# A nanobody against a glutaredoxin domain from Geotrichum candidum

The surface covered by this nanobody lay on a glutaredoxin domain-containing protein from Geotrichum candidum. It comprised parts of several helices, a short strand and the adjoining loops, and it mixed charged, polar and aromatic side chains.

Target sequence: MANQQLRAKIEATIKEFPVVVYSKSYCPYCQRTKALLRSLDVEGLKVFELDTLGDEGKQIQDELYEITGQRTVPNIFIGGKHIGGNSDLQQLESSGKLKDLLKEAGAL

Starting nanobody: QVQLVESGGGLVQAGGSLRLSCAASGSTLSDYDSGWYRQAPGKQRELVAAIGVRGGIDYADSVKGRFTLSRDNAKNTVYLQMNSLKPEDTAVYYCNVHAYEDYWGQGTQVTVSS

This is the structural model for those sequences.
């Protein structure tokens, strides 16, 4: 019951915003992700700092694991698609694919 | 309990090669970002290379083209192939698994002599 409601909220968020990053404010991997996305001036970036949300932040992280198979932050979605973590995002940029994906999502 | 066992460090002359290994137990590496950081004396620990849950690899600019990160999921092991080594690569290399908490190996010394 609680997991179903939380899953619905997460899925709605991922659909609503072109770029969603589930993050923790102290995490160096999350900082690398946010720095890259900010350097590209993306529109519709929604960041959730899970470490500031108490128990709900932990529940979100657990539910993201159930949805995606990824337990960790950053947990990144672009255009409703699960991108993965920082290393996955960085490879999209270095391979020249990130900007196209952002344009398809309406974030550029 | 996550345990990370590093091996493969040592002394090598400039231009040489080393291969670092990190075998994990207590967690499945493919569920997490994992890889290698390094720390030279008097410097902050810095990323060398990490592989993500979807297989993307983030290399530090200073090692691109010289180092190759790979992961063997069947052996639950991540490898760093280091070619064309330079004295500037001298550091303690740490295996990292980025989970809810970061897990670190004890470190393996890499020393590159000129």
């Amino acid at each position: 019951m609680a997991n179903q409601q939380l899953r619905a909220k997460i899925e709605a968020t991922i659909k609503e915003f072109p770029v969603v990053v589930y993050s923790k404010s102290y995490c160096p991997y999350c900082q690398r992700t946010k720095a890259l996305l900010r350097s590209l001036d993306v529109e519709g970036l929604k960041v959730f700092e899970l470490d500031t949300l108490g128990d709900e932040g932990k529940q979100i992280q657990d539910e993201l694991y159930e949805i995606t198979g990824q337990r960790t932050v950053p947990n990144i979605f672009i255009g409703g698609k699960h991108i993965g973590g920082n290393s996955d995002l960085q490879q999209l940029e270095s391979s020249g694919k990130l900007k196209d994906l952002l344009k398809e999502a309406g974030a550029l | 309990q996550v345990q990370l066992v590093e091996s493969g460090g040592g002394l090598v002359q400039a231009g040489g090669s080393l291969r670092l290994s990190c075998a994990a137990s207590g967690s499945t590496l493919s569920d997490y970002d994992s890889g290698w950081y390094r720390q030279a004396p008097g410097k902050q620990r810095e990323l060398v290379a990490a592989i993500g849950v979807r297989g993307g690899i983030d290399y530090a600019d200073s090692v691109k083209g010289r180092f190759t990160l790979s992961r063997d999921n069947a052996k639950n092991t991540v490898y760093l192939q280091m070619n064309s080594l330079k004295p500037e690569d001298t550091a303690v290399y740490y295996c990292n698994v980025h989970a809810y908490e970061d897990y670190w190996g004890q470190g393996t010394q890499v020393t590159v002599s000129s």

Residues are numbered sequentially along each chain, without an antibody numbering scheme. The target presented Y29 and R32 on one helix, a loop from G69 to V73, the strand H82 to G84, and a helix bearing N86, S87, D88, Q90 and Q91. All structures and binding effects described here were computed rather than measured. Each design was made from, and compared with, the best one so far, called the parent.

## 1. V53W

V53, in the binder's CDR2, rested against target Q70. Replacing it with tryptophan was predicted to be beneficial. The indole kept that contact and also reached G69 and H82, probably helping by spanning the target's loop and strand. This design became the parent.

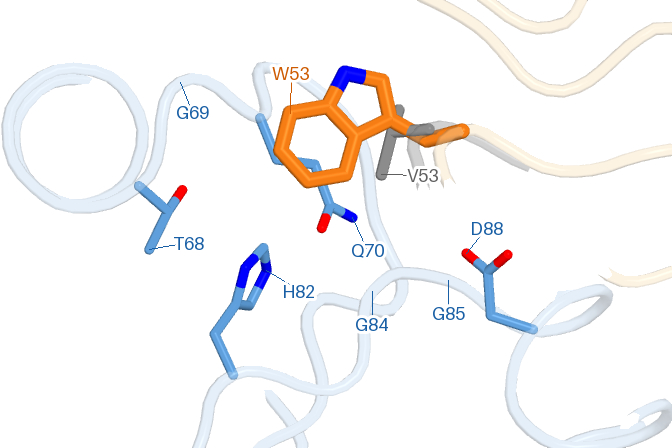
V53W near target G69, Q70 and H82, with the old side chain gray, the new one orange and target residues blue. Here and below, any dashes link polar atoms that lie close in one sampled model; only those that persist from model to model count as bonds in the text.

## 2. R54Y

R54 in CDR2 hydrogen-bonded to target H82 and to the backbone of H82 and I83, and lay against D88. A tyrosine here was predicted to be neutral, so the parent stayed. The ring lay along target H82, I83, G84 and D88 and still bonded to H82. Broader packing apparently offset the lost bonds to the strand's backbone.

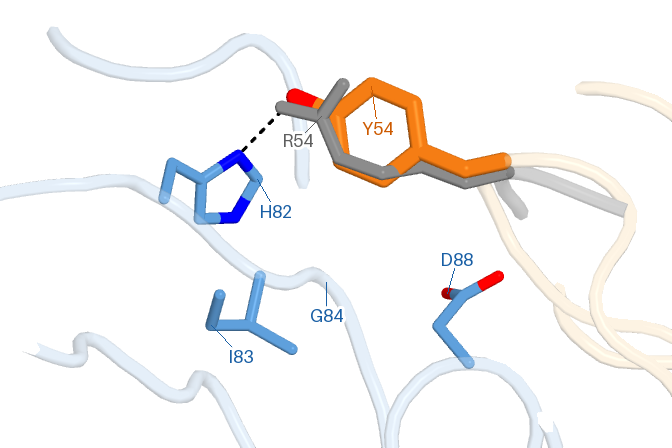
R54Y beside target H82, I83, G84 and D88.

## 3. I51R

I51 in CDR2 only grazed target S87. The arginine variant was expected to be a weaker binder and was dropped. Arginine scarcely reached S87 either. Elsewhere, binder Y37 gained contact with target P28, while binder D33 lost its hydrogen bond to S87, which suggests an indirect cost.

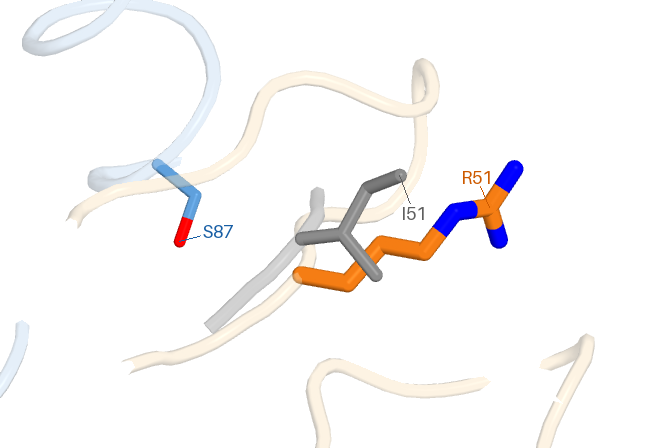
I51R next to target S87.

## 4. Y32N

Y32 in CDR1 leaned on the target loop at R71 and T72. The change to asparagine was predicted to be neutral and was not kept. N32 just brushed T72, and binder D33 lost its contacts with target Y29 and S87. The contacts do not explain why these losses were tolerated.

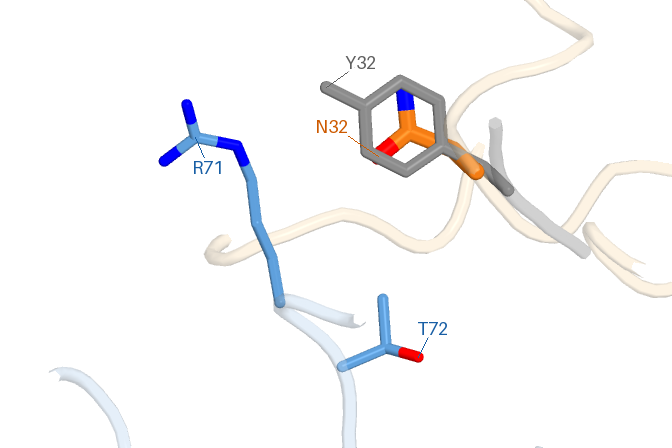
Y32N beside target R71 and T72.

## 5. R54N/D58Y

Both changes fell in CDR2. R54 bonded to the target strand, while D58 formed a salt bridge with target R32, hydrogen-bonded to N86 and touched S87 and Q90. Together the changes were predicted to be strongly deleterious, and the parent stood. The binder could not be placed reliably, and this design alone could not apportion the blame.

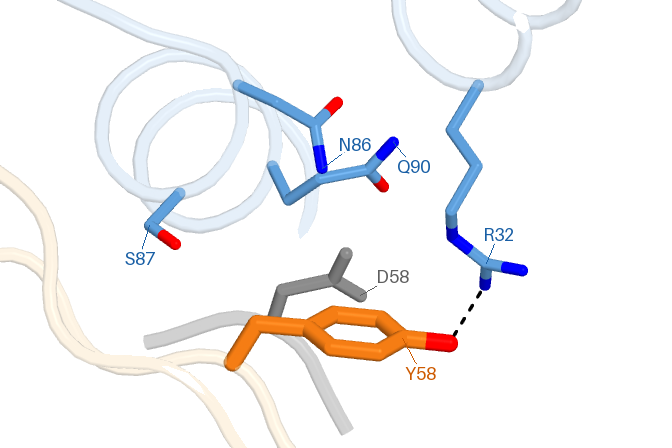
The D58Y change among target R32, N86, S87 and Q90.

## 6. G56D

G56 in CDR2 used its backbone to hydrogen-bond to target D88. With aspartate there, the nanobody was expected to be a much weaker binder, and the change was discarded. No dependable binding geometry emerged. A carboxylate placed beside that of D88 would plausibly be repelled.

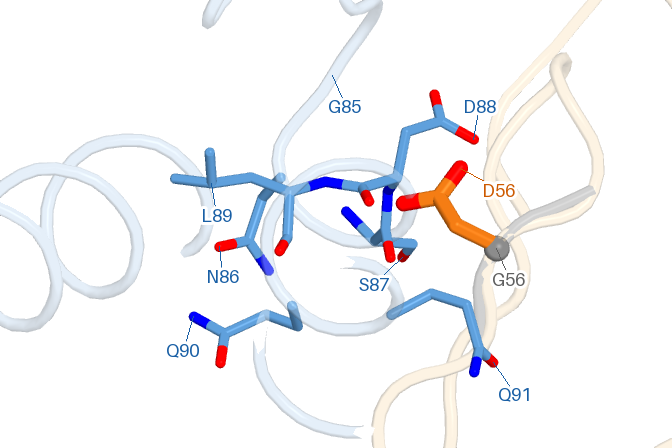
G56D laid onto the parent's pose, near target S87, D88 and Q91.

## 7. D33N

D33 in CDR1 touched target Y29 and hydrogen-bonded to S87. Its amide counterpart, asparagine, was predicted to be deleterious and was not adopted. The modelled complex was too uncertain to show new contacts. Since the two residues are nearly the same size, the carboxylate itself probably mattered.

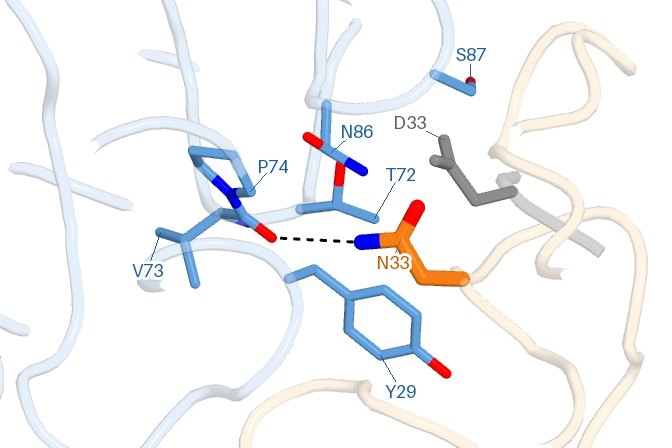
D33N with target Y29, N86 and S87.

## 8. D58Y

Binder D58, the salt-bridge partner of target R32, was now changed to tyrosine on its own. This was predicted to be strongly deleterious, leaving the parent in place. No trustworthy arrangement was found, and lost charge pairing and added bulk are both plausible causes. D58Y was thus sufficient to account for design 5, although the effect of R54N remained unknown.

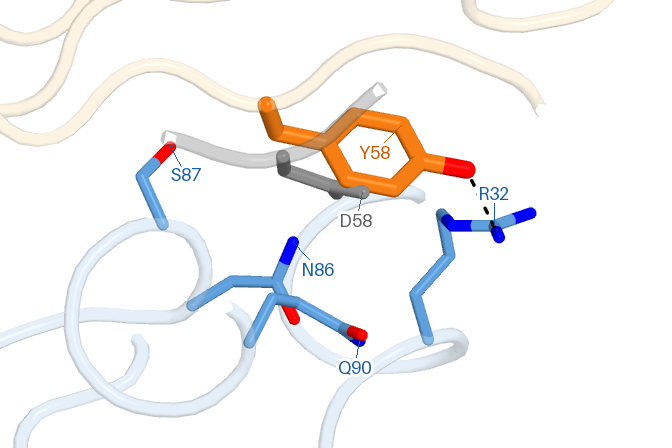
D58Y with target R32, N86, S87 and Q90.

## 9. D33E

Binder D33, in contact with target Y29 and S87, was lengthened by one methylene. The result was expected to be a stronger binder and became the parent. Glutamate kept both interactions, settled against S87 and added a hydrogen bond to its backbone. The longer reach probably let the carboxylate engage the start of the helix, where backbone amides often welcome negative charge. Binder Y100 also gained a bond to target D62.

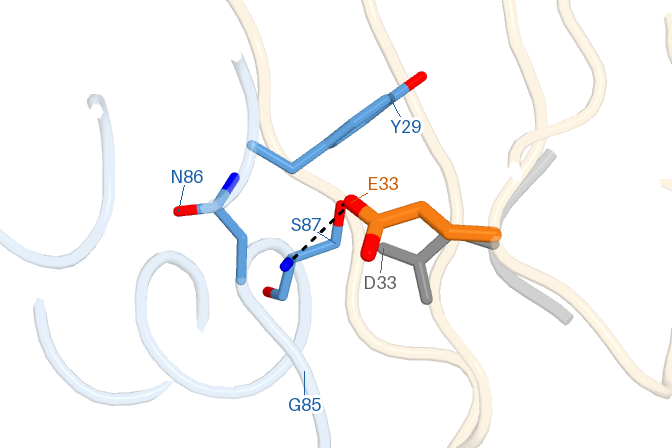
D33E near target Y29, G85, N86 and S87.

## 10. Y32V

Binder Y32 still lay against target R71 and T72. Valine in its place was predicted to be beneficial and was carried forward. It made only light contact with T72, and binder Y100 lost its bond to target D62, so the contacts do not account for the gain. Taken with design 4, the result suggests that the ring was dispensable.

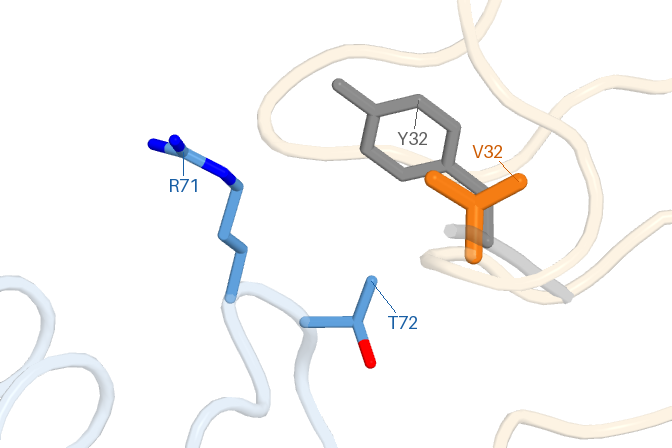
Y32V beside target R71 and T72.

## 11. G56H

Histidine replaced binder G56, whose backbone bonded to target D88. The change was predicted to be strongly deleterious and was rejected. H56 bonded to D88 and touched S87 and Q91, but backbone-mediated bonds disappeared from binder E33 and A50 to target S87, and from binder W53 to target G69. Making room for the ring may have displaced the binder.

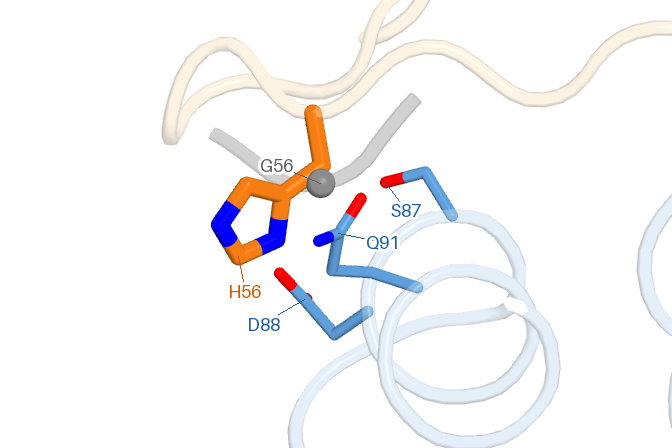
G56H with target S87, D88 and Q91.

## 12. R54Y/Y100D

Binder R54 bonded to target H82, I83 and D88, and Y100 in CDR3 touched target Q61. The double variant was expected to be a stronger binder and took over as parent. Y54 spread across H82, I83, G84 and D88, keeping bonds to H82 and D88. D100 found no stable partner, and binder W53 lost its contact with target H82 and its bond to G69. The neutral result of design 2 hints at a role for Y100D, but the parent had since changed and Y100D was never tried alone.

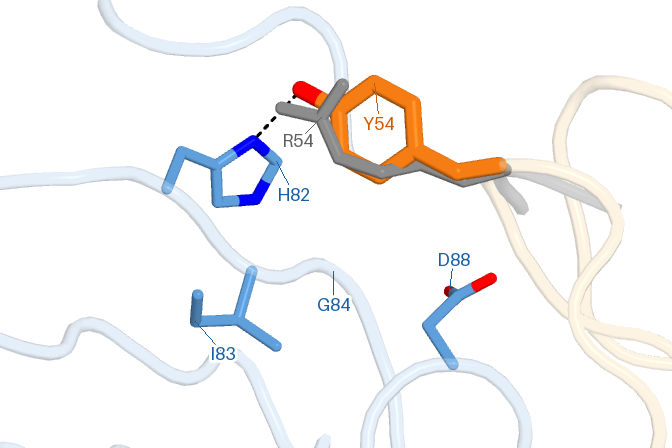
The R54Y change beside target H82, I83, G84 and D88.

## 13. E33S

Binder E33 touched target Y29 and bonded to both the side chain and backbone of S87. Serine was predicted to be strongly deleterious, so glutamate stayed. The complex could not be modelled with confidence. A short, uncharged side chain presumably could not replace the carboxylate at S87.

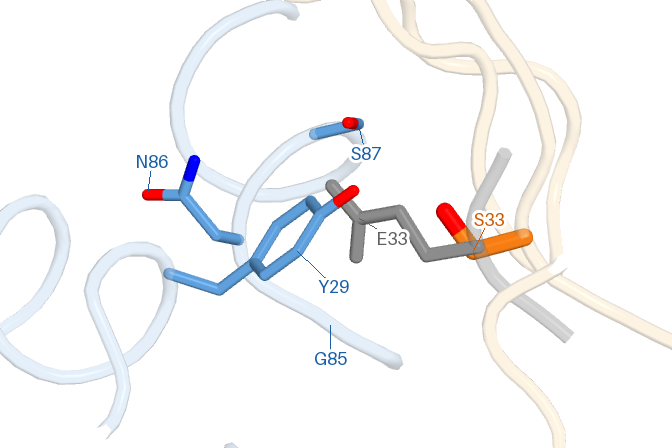
E33S near target Y29, G85, N86 and S87.

## 14. E33T

The same glutamate, lying against target Y29 and S87, was next changed to threonine. This variant was expected to be a far weaker binder and was set aside. Its placement was also uncertain. Like serine and asparagine, threonine can form hydrogen bonds, so polarity without charge seemed insufficient here.

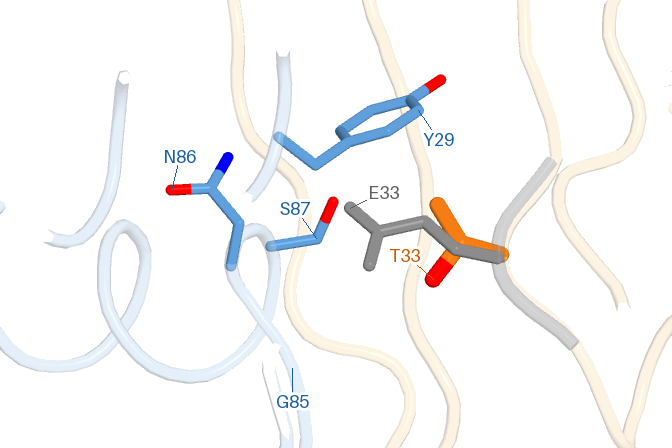
E33T near target Y29, G85, N86 and S87.

## 15. I57Y/D58N

In CDR2, the I57 backbone bonded to target Q91, and D58 engaged target R32 and N86. The pair of changes was predicted to be deleterious and was not retained. Y57 preserved the backbone bond. N58 still touched S87 and Q90 but lost the salt bridge and the bond to N86. Binder Y37 gained a bond to R32, while binder A50 lost its bond to S87. The missing charge is a likely cause, though neither change was isolated.

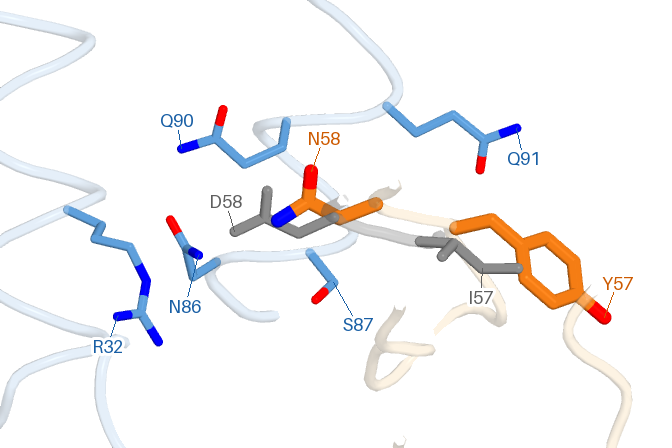
I57Y/D58N among target R32, N86, S87, Q90 and Q91.

## 16. G52V/H98Y

G52 in CDR2 lay at the fringe of target S87 and D88. H98 in CDR3 rested on target Y29 and bonded to the V73 backbone. Changing both was predicted to be strongly deleterious, and the parent remained. No reliable complex resulted. Crowding at either site, or loss of the histidine's bond, could have been responsible.

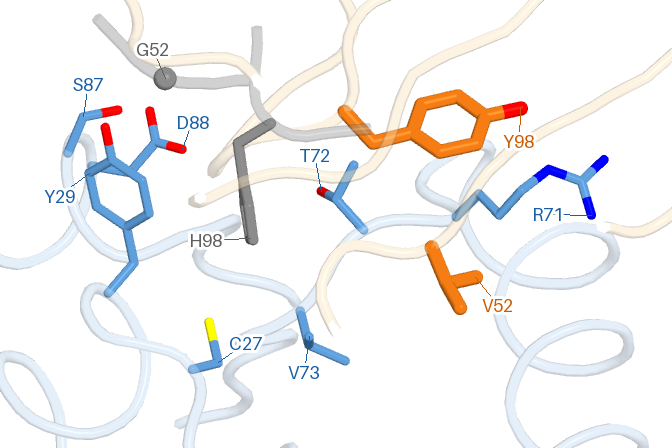
G52V/H98Y with target Y29, V73, S87 and D88.

## 17. G56T

Binder G56, with its backbone bond to target D88, was changed to threonine. The effect was predicted to be neutral, and glycine was kept. T56 bonded to D88 and touched Q91. Binder E33 gained contacts with target G85 and N86 but neared the like charge of D88, while framework Y37 and L47 lost contacts. A small, uncharged side chain seemed tolerable where an acid or a ring was not.

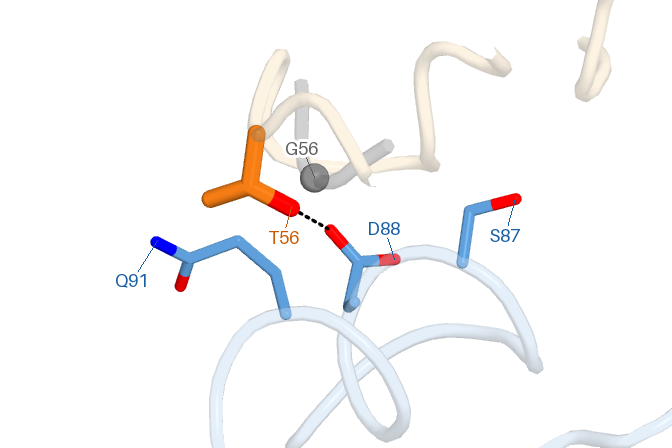
G56T with target S87, D88 and Q91.

## 18. A50S/Y54R

A50 in CDR2 touched target Y29 and bonded through its backbone to S87, while binder Y54 covered the target strand. This combination was expected to bind about as well as the parent, which was retained. S50 bonded to S87, R54 recovered its bonds to the H82 and I83 backbone, and binder W53 regained contact with H82. Polar contacts apparently substituted for packing.

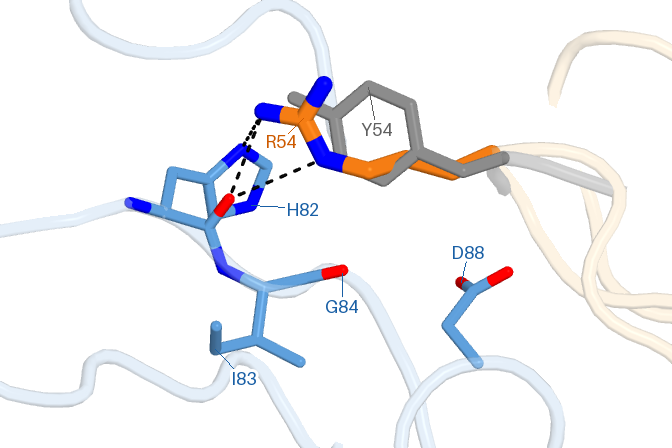
The Y54R change beside target H82, I83, G84 and D88.

## 19. A50W

Binder A50, next to target Y29 and S87, was replaced by tryptophan. The change was predicted to be strongly deleterious and was left out. The binder had no well-defined position on the target. A site that accepted alanine or serine probably lacked room for an indole.

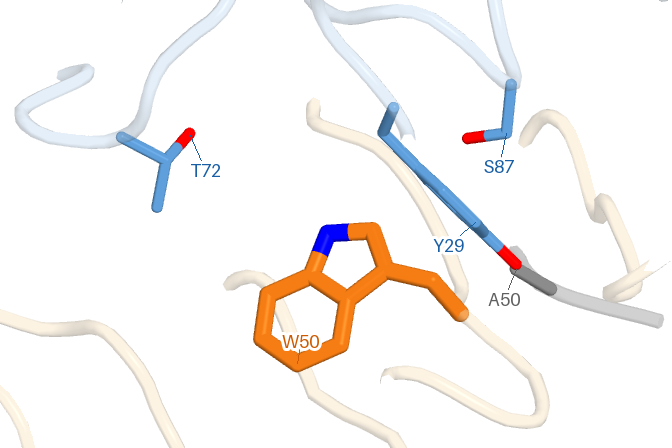
A50W near target Y29, T72 and S87.

## The final design and the target's preferences

Design 12 was the best overall. It carried Y32V/D33E/V53W/R54Y/Y100D, had a confidently modelled interface, and was expected to be a much stronger binder than the starting nanobody.

Final nanobody: QVQLVESGGGLVQAGGSLRLSCAASGSTLSDVESGWYRQAPGKQRELVAAIGWYGGIDYADSVKGRFTLSRDNAKNTVYLQMNSLKPEDTAVYYCNVHADEDYWGQGTQVTVSS

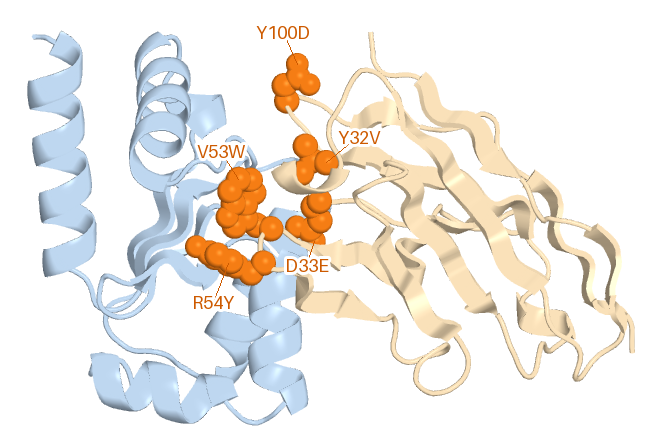
The final complex, with the target pale blue, the binder pale orange and side chains that differ from the start as orange spheres.

The predictions favored two acidic anchors on the binder: glutamate at 33, long enough to reach the backbone of target S87, and aspartate at 58, paired with target R32. They also favored tryptophan at 53 against the target loop and valine at 32. Either tyrosine or arginine at 54 suited the target strand.

In the final model, the binder backbone from 53 to 56 held target D88, while binder Y37, N96 and H98 surrounded target Y29. The predictions favored keeping nearby binder positions small, with alanine or possibly serine at 50 and glycine or threonine at 56. They argued against removing either acidic anchor, placing arginine at 51 or aspartate at 56, adding a bulky ring at 50 or 56, and enlarging 52 and 98 together.